Scientist: An exposed beta sheet offers a partner backbone groups that can hydrogen bond along its edge, and greasy side chains that need covering on its face. How does a small protein satisfy both? Our target is a lipocalin family protein from Echinicola, and the design is an 80-residue minibinder.

Target sequence: MKLLRFTFVLMLVSLMFSCSDTELPMISHSVVGEWEMVGMTYSGTSTVSYGGINFPPTFSEGVASDIDYILTVNESPNTVVGEGSYTVTLKSSYMEHEFDFSVPVDYFMKSGSWEVEGDKFILSKPGESPETATIVKLTADEMVLKVSTDIYQSNDELVSIRYIIEGLISMNRQ

Starting binder: QEYSFKLSFKVGDLEVEFEAETKEEMAEVYEKMLEILEEEIKKLAESKDDESKEKAYELFGFYIFMREQYKALKAALKKQ

Predicted starting complex, target first:
């Protein structure tokens, strides 16, 4: 019921989180700060189901460009705000058919509460399920987040789309 | 900052490219694409040979995917 409209926007390669069990490499650096996005890559599949019949998957690879985006991570209270924009170029294939598109992400405000458990960055919003990213790198100057998701999105009883997505978000501390 | 959307696809011998500068124009691009796909699917499905019917089936999956993206775009446009 909830989140389908926002989920669509987020699933277009914004910030999609999923849990991972990677060990935490080091704990000496905080996620708190202002982080400039310097790169984002995405890969995944989407599978349409119509009337219970699965169609061949669509494969997609994405990369961000024209990035002007800051993620601000605060504490006391633990809040996160994303501001700015970037362009995502997706190169996709479905069977023998190819399609490409570039979508500017008019990403004005993303806000929520955060917590860190081990190597996981967990984002919570009221009325939504928590989203988890894996902290792949966290130094004095860099943070790299890995997001993985496997979700179903449906607008009616006949149609659903399964998205299996993995992304890397690279950021530099300001 | 210029808003730019570009969509290209190749289906059989049909190769098209659309551009849009606004979210409203993007919706129009999706509408045109869906119309093109609908017409091609109808043509293939009405053929008597099995190869054309198989291609119609394959293209229907792509059509449904794009239709769901269009519905999501339309919903996003209605948010204030």
């Amino acid at each position: 019921m909830k989140l389908l409209r926002f989920t669509f926007v987020l699933m277009l390669v914004s910030l999609m989180f999923s849990c991972s069990d990677t060990e935490l490499p080091m704990i000496s650096h905080s996620v708190v700060g202002e982080w400039e996005m310097v790169g984002m890559t995405y890969s995944g599949t989407s599978t349409v189901s119509y009337g219970g019949i699965n169609f061949p998957p669509t494969f997609s690879e994405g990369v961000a460009s024209d990035i002007d985006y800051i993620l601000t991570v605060n504490e006391s209270p633990n809040t996160v705000v994303g501001e700015g924009s970037y362009t995502v170029t997706l190169k996709s294939s479905y069977m023998e058919h190819e399609f490409d598109f570039s979508v500017p992400v008019d990403y004005f405000m993303k806000s929520g509460s955060w917590e860190v458990e081990g190597d996981k960055f967990i984002l919570s919003k009221p009325g939504e399920s928590p989203e988890t990213a894996t902290i792949v790198k966290l130094t004095a100057d860099e943070m790299v987040l890995k997001v993985s998701t496997d979700i179903y999105q449906s607008n009616d009883e006949l149609v659903s789309i399964r998205y299996i997505i993995e992304g890397l978000i690279s950021m530099n501390r300001q | 900052q210029e808003y730019s959307f570009k969509l290209s696809f190749k289906v059989g011998d049909l190769e098209v490219e659309f551009e849009a500068e606004t979210k409203e124009e993007m919706a129009e691009v999706y509408e045109k694409m869906l119309e093109i796909l609908e017409e091609e699917i109808k043509k293939l499905a009405e053929s008597k040979d099995d190869e054309s019917k198989e291609k119609a089936y394959e293209l229907f999956g792509f059509y449904i995917f794009m239709r769901e993206q269009y519905k999501a775009l339309k919903a996003a446009l209605k948010k204030q």

Colleague: Every structure and effect on binding here is computed, not measured. The binder's first strand pairs with the target's backbone at E98, D100 and S102, while its second helix lies across target residues including V48, Y50, Y94 and F99.

Scientist: The first round combines Y57T and F62Y in that helix. Binder Y57 rests against target F55, and binder F62 against target Y94 and F99. What happens?

Colleague: The pair scores below the start, which remains the running best. T57 only grazes target F55, while Y62 keeps both aromatic partners. Binder R67 and K71 gain salt bridges to target E157, but binder F65 leaves target F99. Lost packing may outweigh the new charge pairs, though neither edit can be blamed alone.

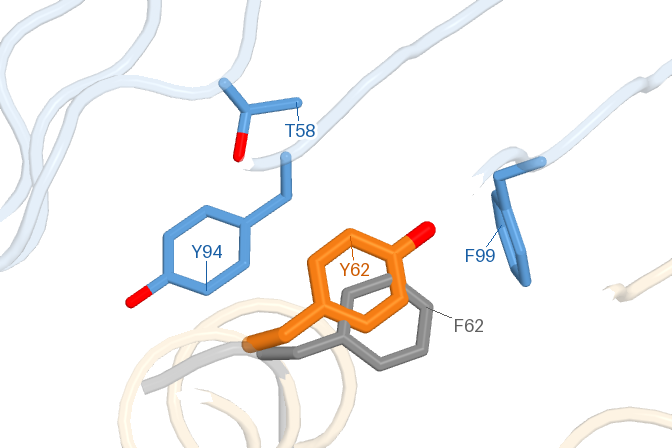
F62Y, with the old side chain gray, the new one orange, and target T58, Y94 and F99 blue. Only one of the repeated predictions is pictured each time, with dashes for its possible hydrogen bonds; the text counts only contacts that most of the models share.

Scientist: What about F65W? That second-helix phenylalanine touches target V48 and F99.

Colleague: Predicted affinity is essentially unchanged, so the edit is not kept. The tryptophan retains those partners, reaches target F101 and hydrogen bonds to target S46. The binder also shifts on the target, which may offset the added contacts.

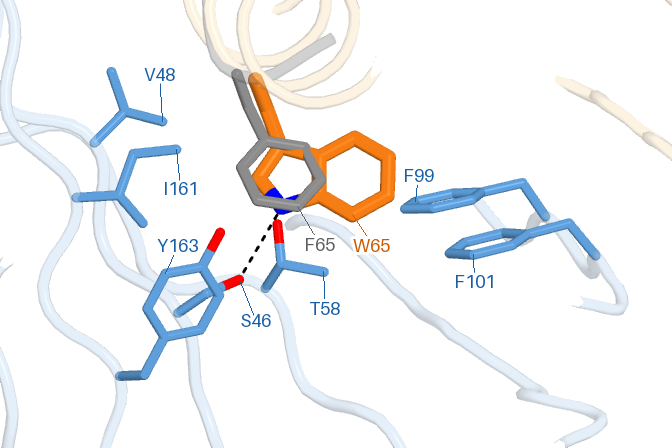
F65W among target S46, V48, T58, F99, F101, I161 and Y163.

Scientist: Farther along the helix, A75 has no consistent partner on the target. What does A75D do?

Colleague: It scores level with the running best and is set aside. The aspartate finds no lasting partner either, although the binder moves and its F65 loses target F99. The charge probably stays in water, where it costs little.

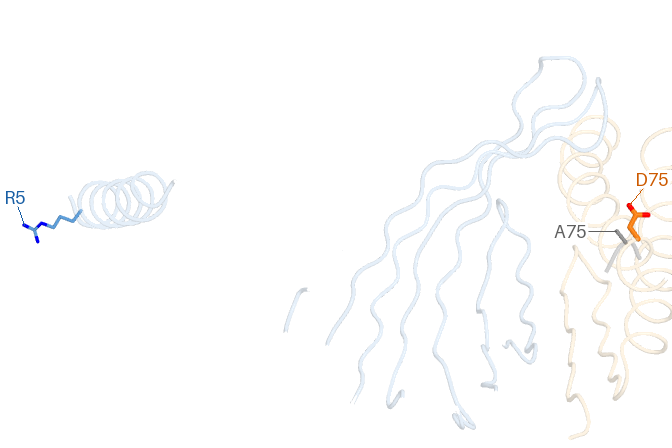
A75D, shown with target R5.

Scientist: Binder I64, in the same helix, nestles against target V48, Y50 and V159. How does I64K fare?

Colleague: It is a predicted loss. Lysine keeps only target Y50, and a new salt bridge from binder R67 to target E157 does not compensate. A charged tip is probably a poor match for this hydrophobic patch.

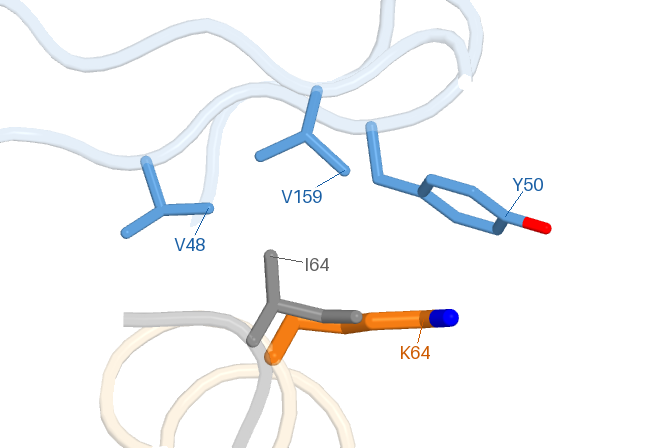
I64K beside target V48, Y50 and V159.

Scientist: And Y57V alone, replacing the ring that leans on target F55?

Colleague: The modelled interface holds steady, and the start stays in place. Valine scarcely reaches target F55, and binder E58 is no longer close to the like charge of target E96. Either the ring contributes little or reduced repulsion balances its loss.

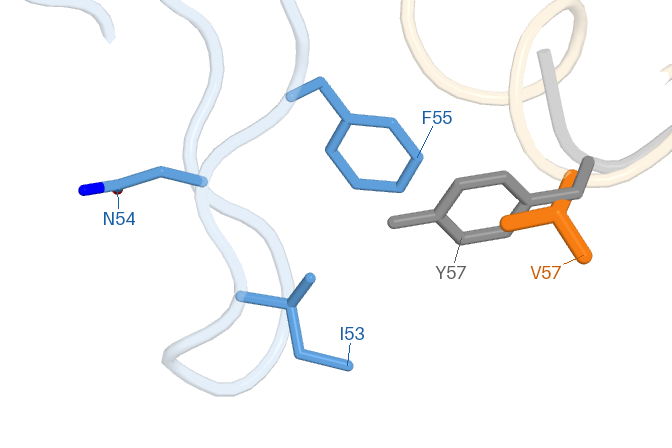
Y57V with target I53, N54 and F55.

Scientist: Y30 sits in the binder's first helix, without a persistent target contact. What comes of Y30W?

Colleague: A predicted gain, making this the running best. W30 lies against target F99 and F101, probably because the larger ring spans a gap that tyrosine cannot. Binder L7 picks up target F99, and binder K10 packs against target E98, although binder F65 moves off target V48 and F99.

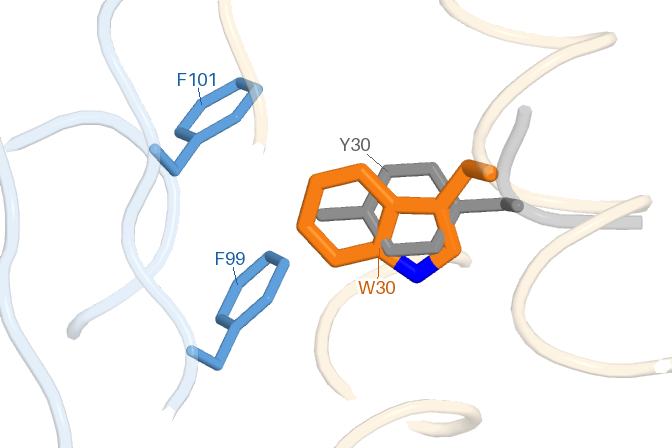
Y30W with target F99 and F101.

Scientist: With W30 carried forward, the next edit is A72P, at a second-helix alanine that makes no regular contact with the target.

Colleague: The modelled interface deteriorates. Proline merely brushes target F6 and T7, and binder W30 loses both aromatic partners. Proline lacks the backbone hydrogen a helix needs, so a distortion may spread across the interface.

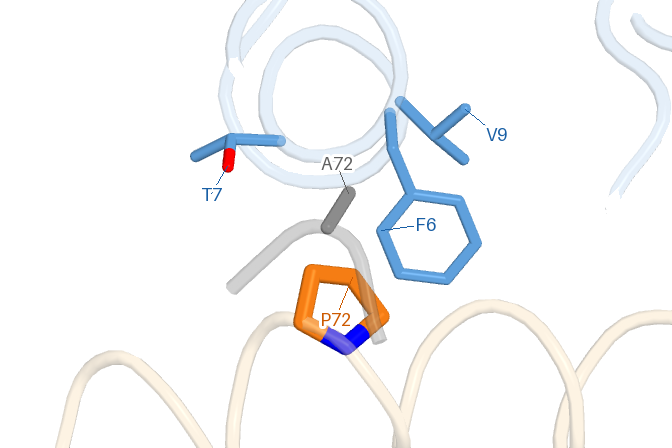
A72P near target F6, T7 and V9.

Scientist: This round places F65W in the W30 design, where binder F65 touches target F8, S46 and T58. How does it compare?

Colleague: Predicted affinity increases, and W65 joins the running best. It hydrogen bonds to target S46 and contacts target V48, T58, S92 and F99. The same edit is neutral in the starting design, so context matters. Plausibly, tryptophan now restores packing on target V48 and F99 that phenylalanine supplies only before Y30W.

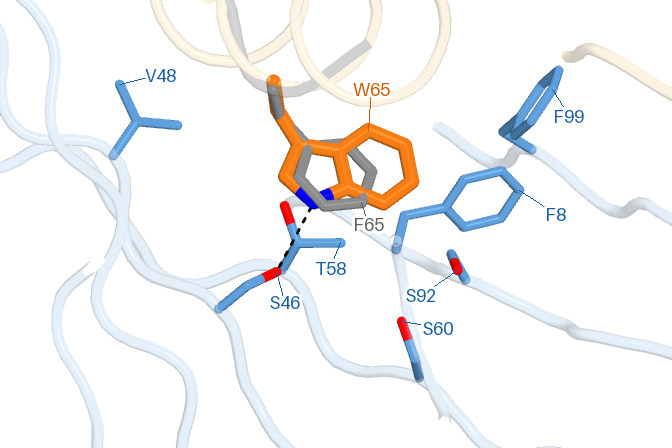
F65W among target F8, S46, V48, T58, S60, S92 and F99.

Scientist: With both tryptophans present, binder F62 meets target Y94, H97 and F99. What does F62I give?

Colleague: It is predicted to weaken binding. Isoleucine holds only target Y94. Although hydrophobic, it probably lacks the reach and flat face to bridge these rings.

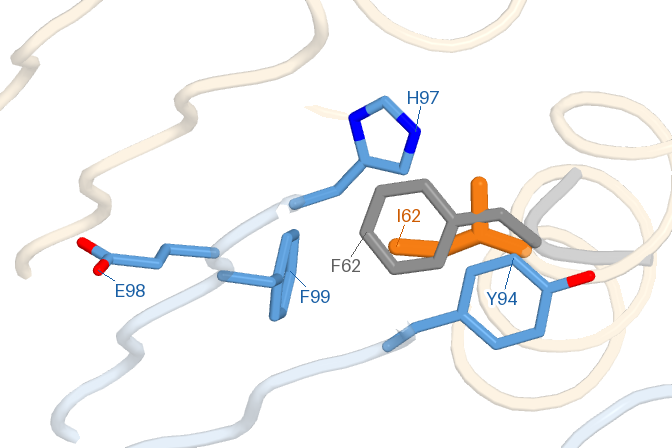
F62I with target Y94, H97, E98 and F99.

Scientist: And F62D, against those same target rings?

Colleague: That brings a large predicted loss. Aspartate touches target Y94 and H97 and hydrogen bonds to the histidine, but gives up target F99. Binder L59 also loses target H97. The hydrogen bond is unlikely to repay the lost packing and the cost of partly burying a charge.

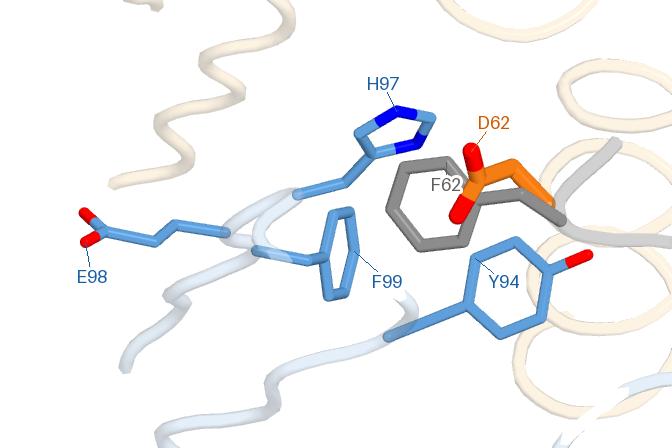
F62D with target Y94, H97, E98 and F99.

Scientist: What if that phenylalanine becomes valine, F62V?

Colleague: The design scores far below the running best. Valine reaches only target Y94, and binder K10 stops packing against target E98. Since an uncharged replacement also fares so poorly, the missing ring looks like the common problem. F62 stays.

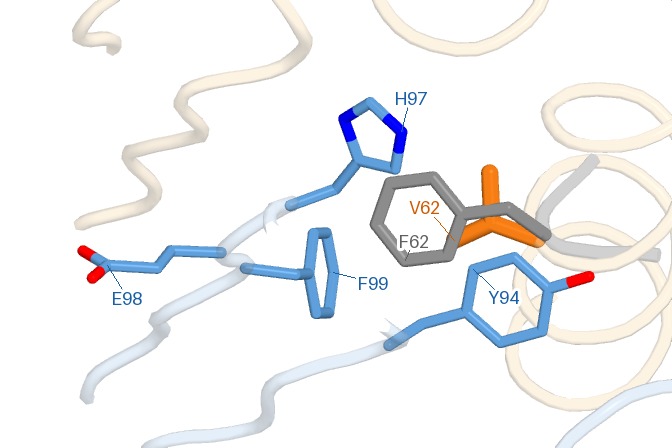
F62V with target Y94, H97, E98 and F99.

Scientist: On the binder's first strand, L7 contacts target F99 and F101. How about L7W?

Colleague: Predicted affinity decreases sharply. W7 keeps only target F99, and the binder shifts. Backbone hydrogen bonds from binder K6 to target S102 and from binder S8 to target D100 disappear, as does the contact of binder F5 with target V103. The bulky ring seems to pry the paired strands apart.

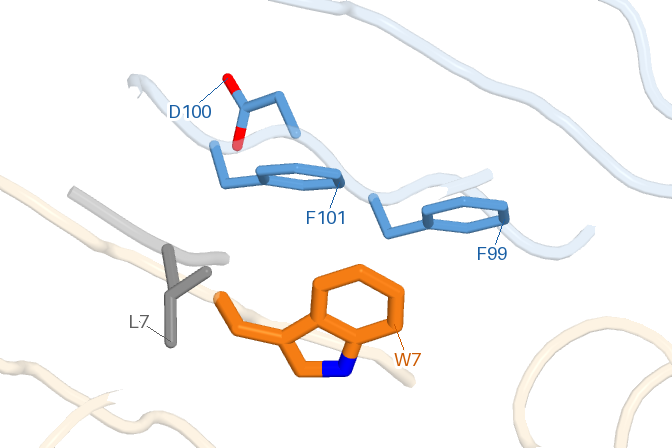
L7W beside target F99, D100 and F101.

Scientist: Back in the second helix, F60 covers target Y50 and F55. What follows from F60I?

Colleague: There is no appreciable predicted change, and F60 is retained. Isoleucine keeps target F55 but lets go of Y50, suggesting that a ring matters less here than at binder position 62.

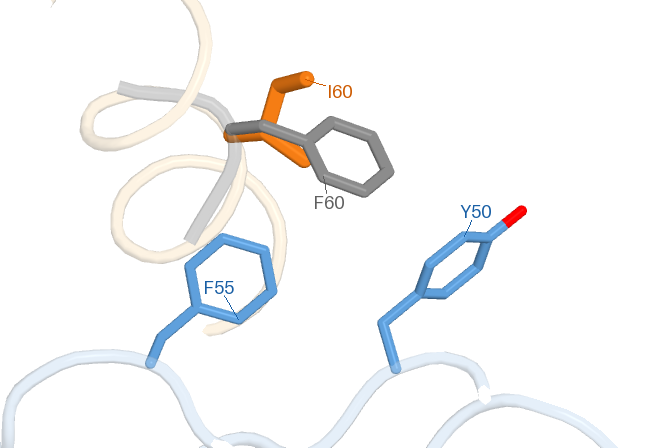
F60I with target Y50 and F55.

Scientist: Now F9A comes together with I64L. In the first strand, F9 only skims target E98 and F99, while I64 sits against target V48, Y50 and V159.

Colleague: The modelled interface improves, and both edits enter the running best. A9 settles against target F99, L64 keeps the isoleucine's partners, and binder K10 loses its packing on target E98. Removing a poorly engaged ring may ease crowding, and leucine generally suits a helix better, but their contributions cannot be separated.

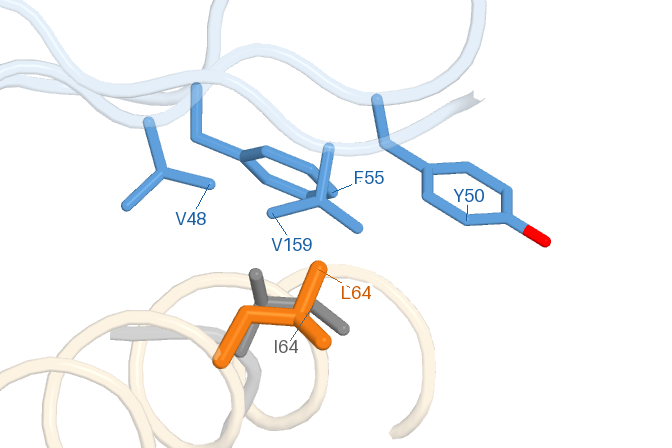
I64L with target V48, Y50, F55 and V159.

Scientist: On that design, what about F5L with F62Y? First-strand F5 touches target V103 and P104, and binder F62 now touches target T58, Y94, H97 and F99.

Colleague: Together they are predicted to weaken binding greatly. L5 switches to target F101, and Y62 keeps only target Y94 and H97. Binder L73 and L77 lose target V103, and binder A76 loses target Y107. The smaller leucine may leave that end of the helix unsupported, or the added hydroxyl may fit poorly. F62Y never appears alone, so its share is uncertain.

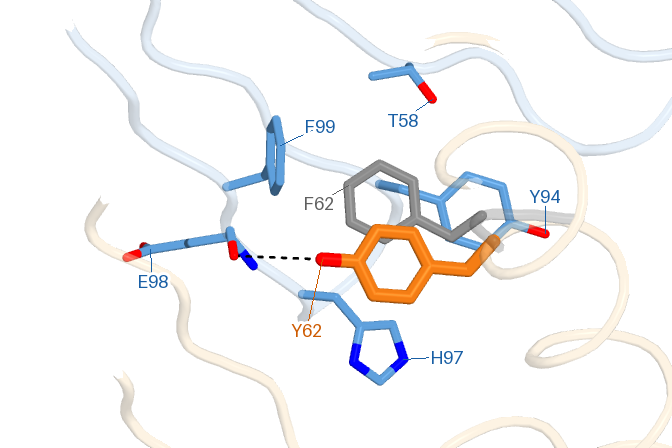
F62Y with target T58, Y94, H97, E98 and F99.

Scientist: In the running best, binder L7 rests on target F99. What does L7V do?

Colleague: It scores about the same and is not adopted. Valine touches target F99 and F101, while binder F5 loses target P104 and binder L77 loses target V103. Unlike tryptophan, it preserves the strand pairing, which fits a position with limited room.

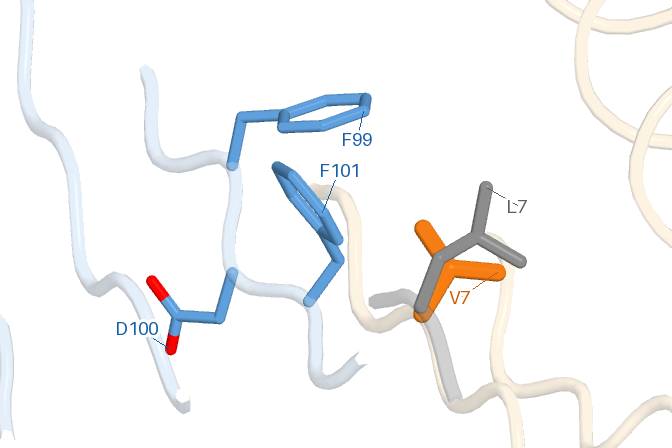
L7V beside target F99, D100 and F101.

Scientist: Which design comes out best overall?

Colleague: The one carrying F9A, Y30W, I64L and F65W. It scores far above the start, and its interface is predicted with confidence.

Final binder: QEYSFKLSAKVGDLEVEFEAETKEEMAEVWEKMLEILEEEIKKLAESKDDESKEKAYELFGFYLWMREQYKALKAALKKQ

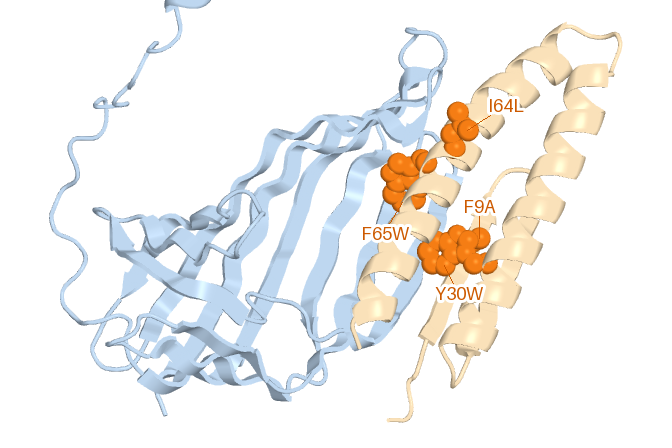
The final complex, with the target pale blue, the binder pale orange and the side chains that differ from the start as orange spheres.

Scientist: So what does this target want from a binder?

Colleague: The predictions favor an intact strand pairing beside well-fitted hydrophobic packing. Binder positions 6, 8 and 10 supply backbone hydrogen bonds to target S102, D100 and E98. Position 7 suits a modest side chain such as leucine or valine, and the best design keeps F5 against target V103 and P104.

Target F99 is the hub of the packing. Around it, the predictions favor tryptophan at binder position 30, phenylalanine at 62 and, once W30 is present, tryptophan at 65, which also hydrogen bonds to target S46. Binder position 64 suits an aliphatic side chain facing target V48, Y50 and V159, though leucine there and alanine at 9 are supported only as a pair. Binder positions 57, 60 and 75 each tolerate a replacement without predicted benefit.

The predictions argue against aspartate or branched aliphatic residues at 62, lysine at 64, tryptophan at 7 and proline at 72 within the contacting helix.